The target is an anti-sigma factor antagonist from Actinocrispum wychmicini. Its site is a largely helical surface, where charged side chains lie beside a nonpolar patch, and the binder is a nanobody. All structures and outcomes here are computed predictions rather than measurements, and real binding may differ.

Target sequence: MVSDGEALLLRYRVAPDVDATIVHVTGEIDLSTSTTFADAMTHALAGRTSVVVVDLEDVTFMGSIGLGQLVKAHDRAARSQRFLRIADGTAAAHRAIEVSGLDQVLSVFATVDDAIAG

Starting nanobody: EVQLVESGGGLVQPGGSLRLSCVGSGRIISDGILGWYRQAPGQEPEFLARIFTDGDIIYADSVKGRFTISRDLAKSTVYLQMDYLKPEDTAVYYCNAIDLGGLGIAWGQGTQVTVSS

Predicted starting complex, target first:
């Protein structure tokens, strides 16, 4: 679903892979986009695959509310023994996760392909 | 600086109950996202329960209905009430707190829970 350019600071799409569900997230994750990111996590977890990959490689900013939402998504996956894996790619999401110490809780990989392989 | 200290573990018979406590220094309990994990020897840590700053609570399905997370802000304490304990609940139990606005993550040193007849 695409709205006009001034309103879309964050978008996502959910794609199947053989044994995983991948949610690709693009843009900025902060207070103003937090509802969209929460929706992305809900849709990523809606299926039944044992692995869910959150692709943050195209995320250009990640604020603390987004980090909290990642913890919720992680817990929802872990609740039923599913694996939530993060592909944090470049500096923005990787930096935010590292500075917060959330790499101690989250399973983080450089790329989607690495996250799928586990 | 920021510290979490668990207590309340011990030996209990199957079907019994224990209450774990985790006391936090400073504002980590009032401001943090608070969780409980357990780890049995040779196993990966297992998420059990978390309470978020907005009051949302998530439980692992393996403990839902038997375990209850709660907090007492006046005592700077998060609790895990564990009922109907089973031998497979035997593990070291850890609390953690996540302060996304400041200090990152703190972990306790753990408290042993042993469920054995």
């Amino acid at each position: 679903m695409v709205s006009d350019g001034e309103a879309l600071l964050l978008r996502y799409r959910v794609a199947p892979d053989v044994d995983a569900t991948i949610v690709h997230v693009t843009g900025e994750i902060d207070l103003s986009t937090s509802t969209t990111f929460a929706d992305a996590m809900t849709h990523a977890l809606a299926g039944r695959t044992s692995v869910v990959v959150v692709d943050l490689e195209d995320v250009t900013f990640m604020g603390s509310i987004g980090l909290g939402q990642l913890v919720k998504a992680h817990d929802r996956a872990a609740r039923s023994q599913r694996f939530l894996r993060i592909a944090d790619g470049t500096a923005a999401a990787h930096r935010a996760i590292e500075v917060s110490g959330l790499d101690q809780v989250l399973s983080v990989f450089a790329t989607v392909d690495d996250a799928i392989a586990g | 600086e920021v510290q979490l200290v668990e207590s309340g573990g011990g030996l209990v018979q199957p079907g019994g109950s224990l209450r774990l406590s985790c006391v936090g220094s400073g504002r980590i309990i009032s401001d943090g996202i608070l969780g409980w994990y357990r780890q049995a020897p040779g196993q990966e840590p297992e998420f059990l329960a978390r309470i978020f700053t907005d009051g949302d609570i998530i439980y692992a399905d393996s403990v839902k209905g038997r375990f209850t997370i709660s907090r007492d802000l006046a005592k700077s304490t998060v609790y895990l009430q564990m009922d109907y304990l089973k031998p497979e609940d035997t593990a070291v139990y850890y609390c953690n707190a996540i302060d996304l606005g400041g200090l990152g993550i703190a972990w306790g040193q753990g408290t042993q829970v042993t469920v054995s007849s």

Numbering runs sequentially along each chain, not by antibody convention. Initially, the nanobody's CDR2 faces target Val71, Lys72 and Asp75, while CDR3 covers the patch around target Leu67 and Leu102. Each step modifies the best design so far, called the parent, and is compared with it.

The first step puts tyrosine in place of binder Arg50, which lies against target Val71 and forms a salt bridge with Asp75. The variant ranks worse. The nanobody shifts and the tyrosine meets target Leu102 and Val105, suggesting that the lost charge pair helps hold CDR2 in position.

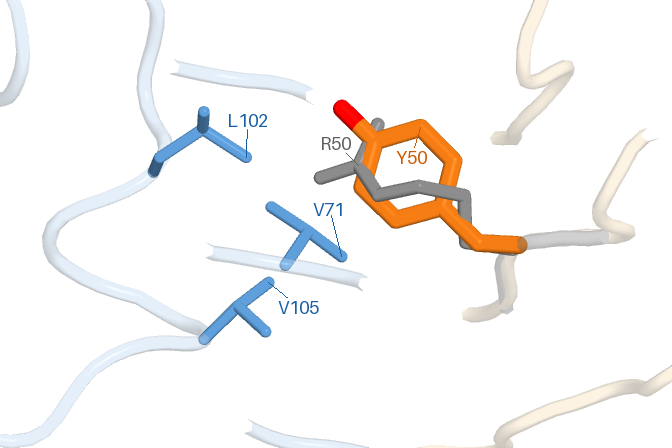
Tyrosine (orange) in place of Arg50 (gray) near target Val71, Leu102 and Val105 (blue), with the old binder overlaid on the new pose. Throughout, dashed lines are the polar contacts of just the one model drawn; the description keeps to bonds found in a majority of the models.

The next step combines tyrosine in place of both Arg50 and Phe52 with tryptophan in place of Tyr59. Binder Phe52 rests on target Val71 and Lys72, whereas Tyr59 only grazes target Arg79. The modelled interface deteriorates sharply. No reliable placement emerges, and losing the Asp75 bridge may again contribute.

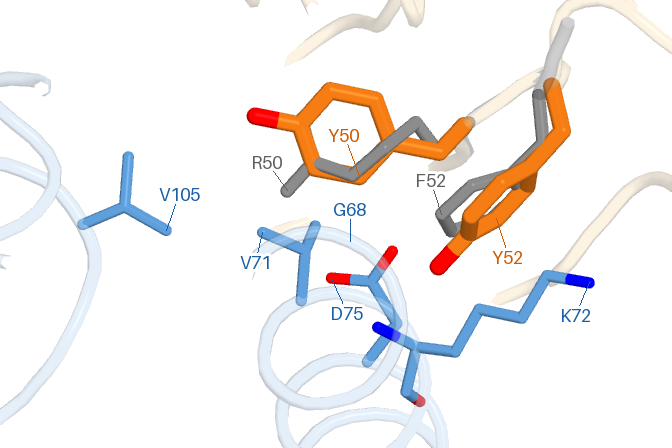
Tyrosines in place of Arg50 and Phe52, overlaid on the parent's pose near target Val71, Lys72 and Asp75.

Tyrosine in place of Phe52 returns, now with arginine in place of Tyr59 and alanine in place of Gly104, which skims target Ser100. The set is predicted to be very damaging. The tyrosine hydrogen-bonds to target Asp75 but leaves Val71, and binder Asp61 loses its backbone bond to target Arg79. These losses may outweigh the gains.

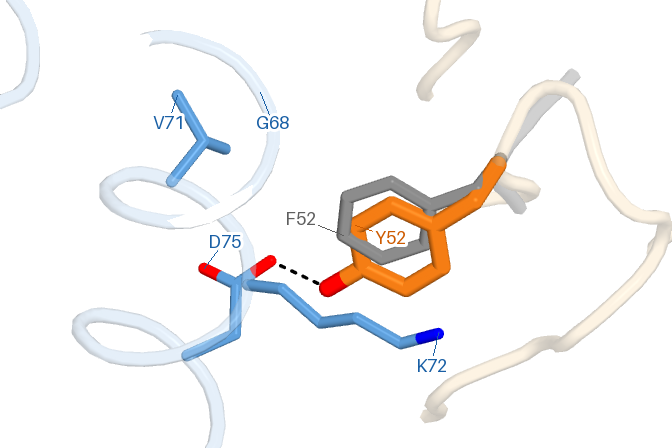
Tyrosine in place of Phe52, beside target Val71, Lys72 and Asp75.

Asparagine in place of Phe52, alone, removes the ring lying over target Val71 and Lys72. It is predicted to be tolerated, ranking about level with the parent, which is retained. The asparagine still touches Lys72, so an aromatic ring appears dispensable here.

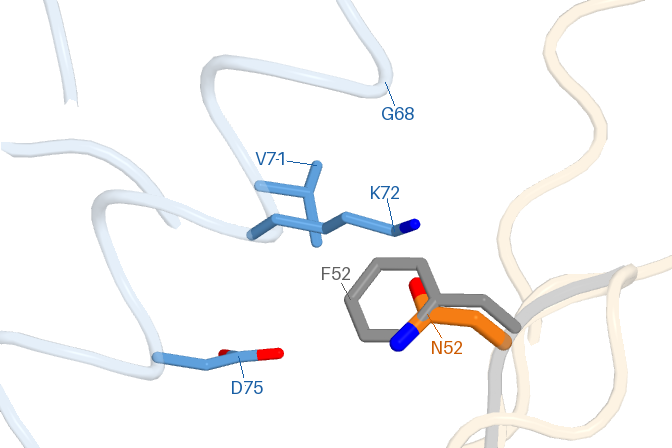
Asparagine in place of Phe52, beside target Val71 and Lys72.

Next come phenylalanine in place of Ile58, serine in place of Asn96 and tryptophan in place of Ile98. On the target, the first isoleucine contacts Lys72 and Asp75, the second contacts Val71 and Leu102, and the asparagine brushes Val105. The variant ranks far worse. The phenylalanine reaches target Asp75 and Arg79 and the tryptophan Leu102 and Val105, but binder Phe47 and Arg50 lose their packing against Asp75, perhaps through added bulk.

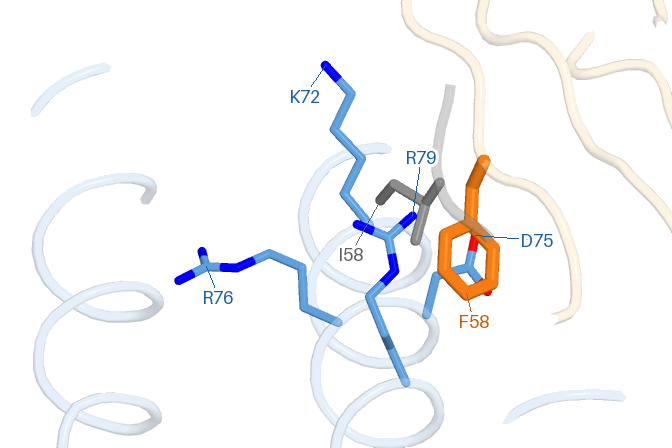
Phenylalanine in place of Ile58, near target Lys72, Asp75 and Arg79.

Serine in place of Arg50 is then joined by histidine in place of Tyr59 and glutamate in place of Asp54, a salt-bridge partner of target Lys72. This is predicted to diminish binding greatly. The nanobody docks differently, with the glutamate on target Ile65 and the serine just reaching Ser100, consistent with the original charge pairs setting its orientation.

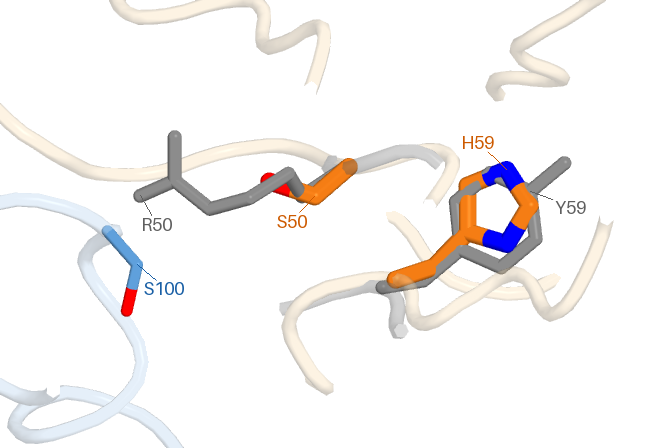
Serine and histidine in place of Arg50 and Tyr59, with target Ser100 and the old binder overlaid on the new pose.

The same positions, facing target Asp75, Lys72 and Arg79, now receive asparagine in place of Arg50, glutamate in place of Asp54 and threonine in place of Tyr59. The result ranks far worse. Its placement is uncertain, though neutral asparagine could not reproduce the arginine's salt bridge in any orientation.

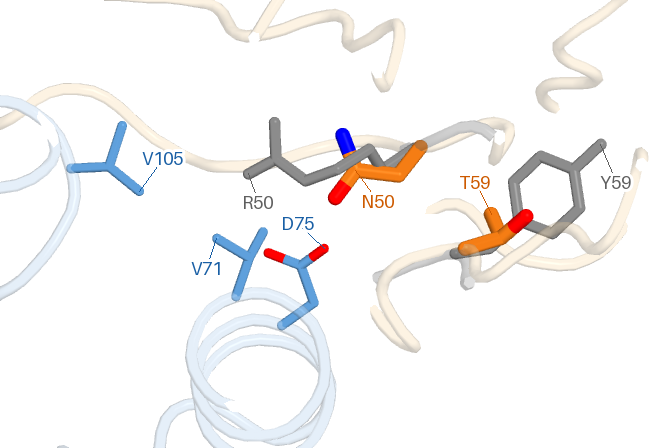
Asparagine and threonine in place of Arg50 and Tyr59, overlaid on the parent's pose near target Val71 and Asp75.

In CDR3, one step introduces methionine in place of Leu100, tyrosine in place of Gly104 and glutamine in place of Ile105. The leucine covers target Ser64, Leu67 and Leu102, and the isoleucine Gly101 and Leu102. The modelled interface deteriorates severely. With no dependable arrangement to inspect, the cause cannot be assigned.

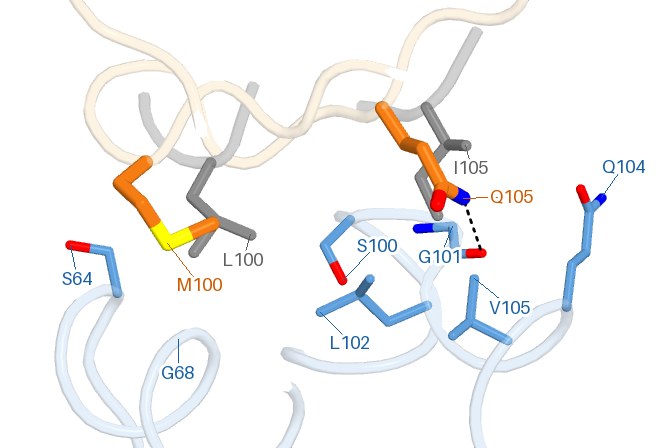
Methionine and glutamine in place of Leu100 and Ile105, near target Ser64, Gly101 and Leu102.

Glutamate in place of Asp56 lengthens a binder side chain that pairs with target Lys72. The substitution is predicted to boost binding, and the variant becomes the parent. The glutamate bridges both Lys72 and target Arg76, probably because its extra methylene brings the second positive charge within reach.

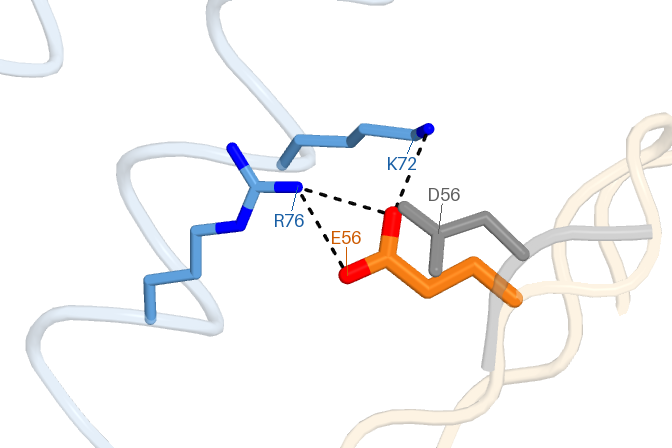
Glutamate in place of Asp56, with target Lys72 and Arg76.

Methionine in place of Asn96 alters a residue in marginal contact with target Val105. It ranks worse. The contact remains marginal, while binder Tyr37 parts from Val105 and binder Phe47 from target His74 and Ala78, so the longer chain may unsettle framework packing.

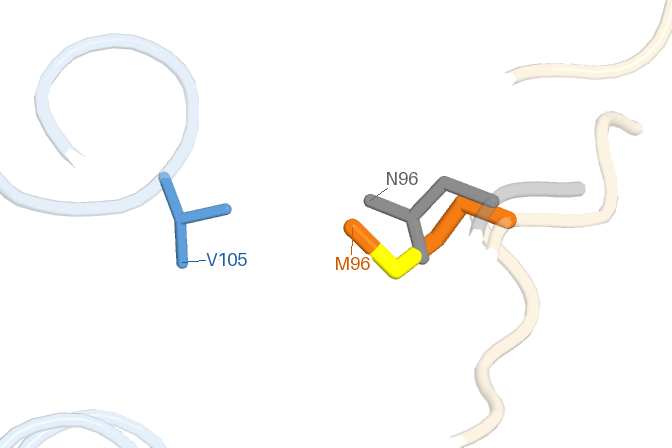
Methionine in place of Asn96, beside target Val105.

Phenylalanine in place of Ile33 changes a CDR1 residue with no persistent target contact. The ranking is essentially unchanged, and the parent stays. The ring settles on target Gly68 and Val71, but losses elsewhere, including binder Tyr37 against target Val105, may offset this.

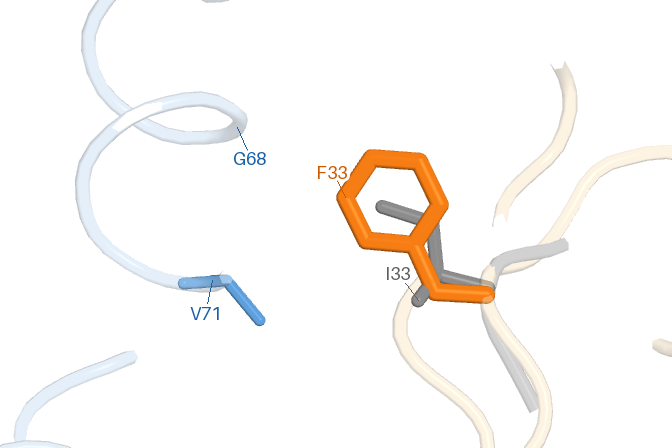
Phenylalanine in place of Ile33, with target Gly68 and Val71.

Another step places phenylalanine in place of Arg50, glutamate in place of Asp54 and valine in place of Ile58, which now contacts target Asp75, Arg76 and Arg79. Together they are predicted to be highly damaging. No trustworthy complex forms, possibly in part because Asp75 again lacks its positive partner.

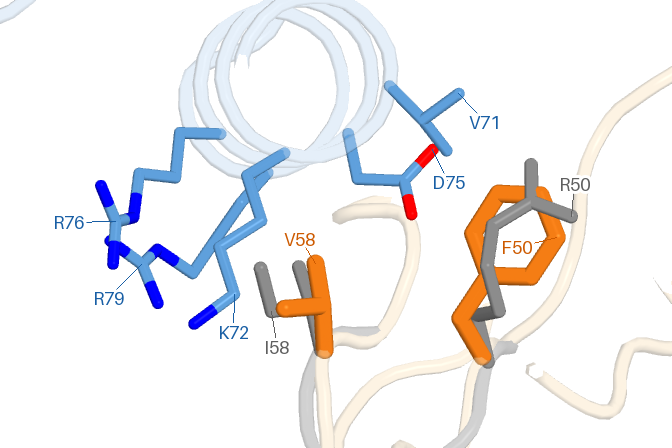
Phenylalanine and valine in place of Arg50 and Ile58, overlaid on the parent's pose near target Val71, Asp75 and Arg76.

Isoleucine in place of Phe52 and histidine in place of Asp54, both neighbours of target Lys72, accompany phenylalanine in place of Tyr59. The variant ranks far worse. It cannot be positioned reliably. Since position 52 has accepted asparagine, losing the acid at 54 is a plausible but unisolated cause.

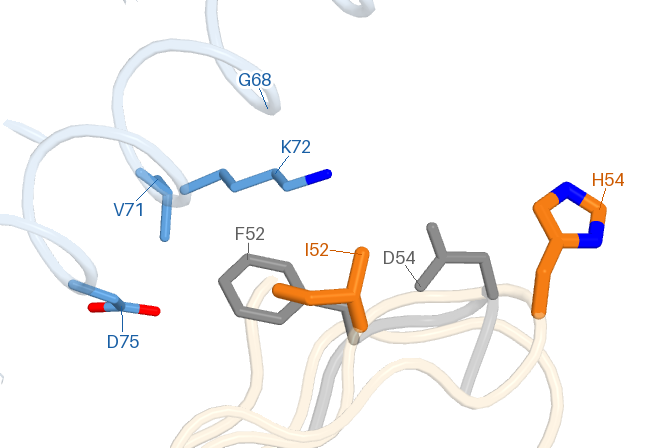
Isoleucine and histidine in place of Phe52 and Asp54, near target Val71 and Lys72.

Phenylalanine in place of Ile33 recurs alongside arginine in place of Ser30, which has no lasting target contact, and threonine in place of Ile105, which rests on target Gly101. The combination is predicted to be advantageous and becomes the parent. The threonine hydrogen-bonds to the backbone of target Ser100 and Gly101 and touches Gln104, the ring again covers Gly68 and Val71, and the arginine finds no steady partner. The hydrogen bonds offer a likely explanation, although threonine is not tested alone.

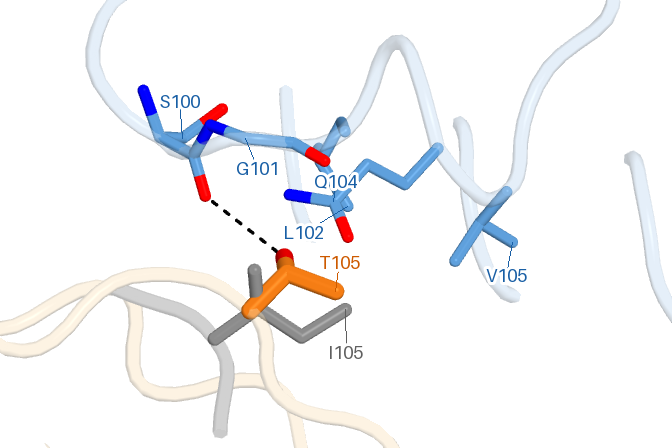
Threonine in place of Ile105, with target Ser100, Gly101 and Gln104.

Tyrosine in place of Leu100 exchanges the binder side chain lying on target Ser64 and Leu67. It is predicted to diminish binding markedly. The tyrosine loses both contacts and merely grazes target Gly68, suggesting that a large, flat ring fits poorly where the branched leucine sits.

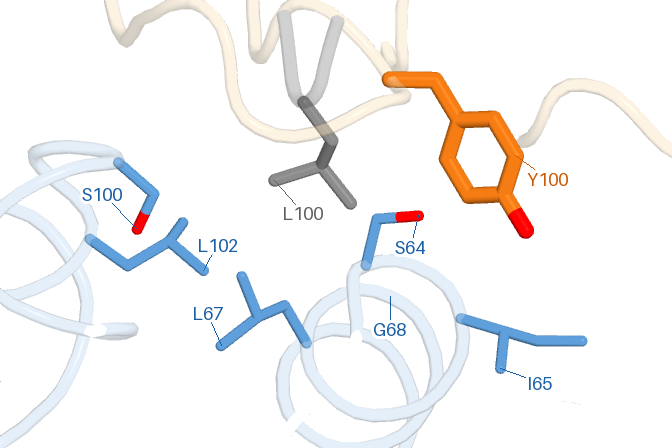
Tyrosine in place of Leu100, near target Ser64, Leu67 and Gly68.

Proline in place of Arg50, aspartate in place of Glu56 and alanine in place of Thr105 alter the partners of target Asp75, Lys72, Arg76 and the backbone around Gly101. The modelled interface deteriorates greatly. No credible placement remains, perhaps because several polar attachments weaken at once, and proline may also distort its strand.

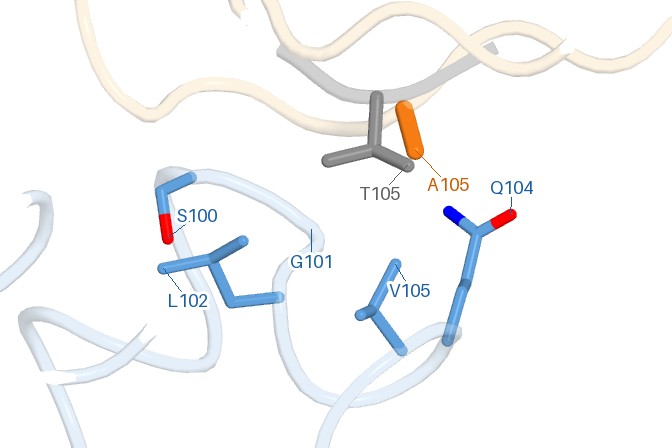
Alanine in place of Thr105, overlaid on the parent's pose near target Ser100 and Gly101.

The best design overall carries Arg30, Phe33, Glu56 and Thr105. It ranks far better than the starting nanobody, and its interface is predicted with confidence.

Final nanobody: EVQLVESGGGLVQPGGSLRLSCVGSGRIIRDGFLGWYRQAPGQEPEFLARIFTDGEIIYADSVKGRFTISRDLAKSTVYLQMDYLKPEDTAVYYCNAIDLGGLGTAWGQGTQVTVSS

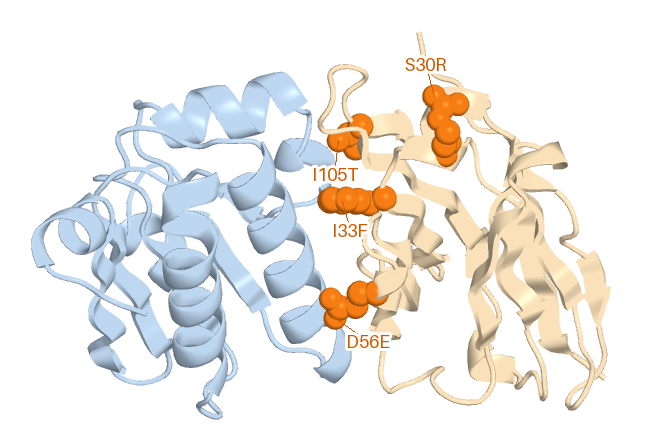
The final complex, with the target pale blue, the binder pale orange and the substituted side chains as orange spheres.

For this target, the predictions favor a binder whose CDR2 complements the charged helix: arginine at 50 for target Asp75, aspartate at 54 for Lys72, and glutamate at 56 to span Lys72 and Arg76. In CDR3 they favor leucine at 100 against target Ser64 and Leu67, and probably a small hydrogen-bonding residue at 105 beside the backbone of target Ser100 and Gly101. Binder Phe47, Ile58 and Ile98 supply nonpolar packing, and Asp61 meets target Arg79, while binder positions 33 and 52 allow some variation.

The predictions disfavor replacing binder Arg50, since every variant lacking it ranks lower, as well as tyrosine at 100 and methionine at 96. Evidence against changing positions 54, 58, 59 and 98 is weaker, because they are altered only in combination.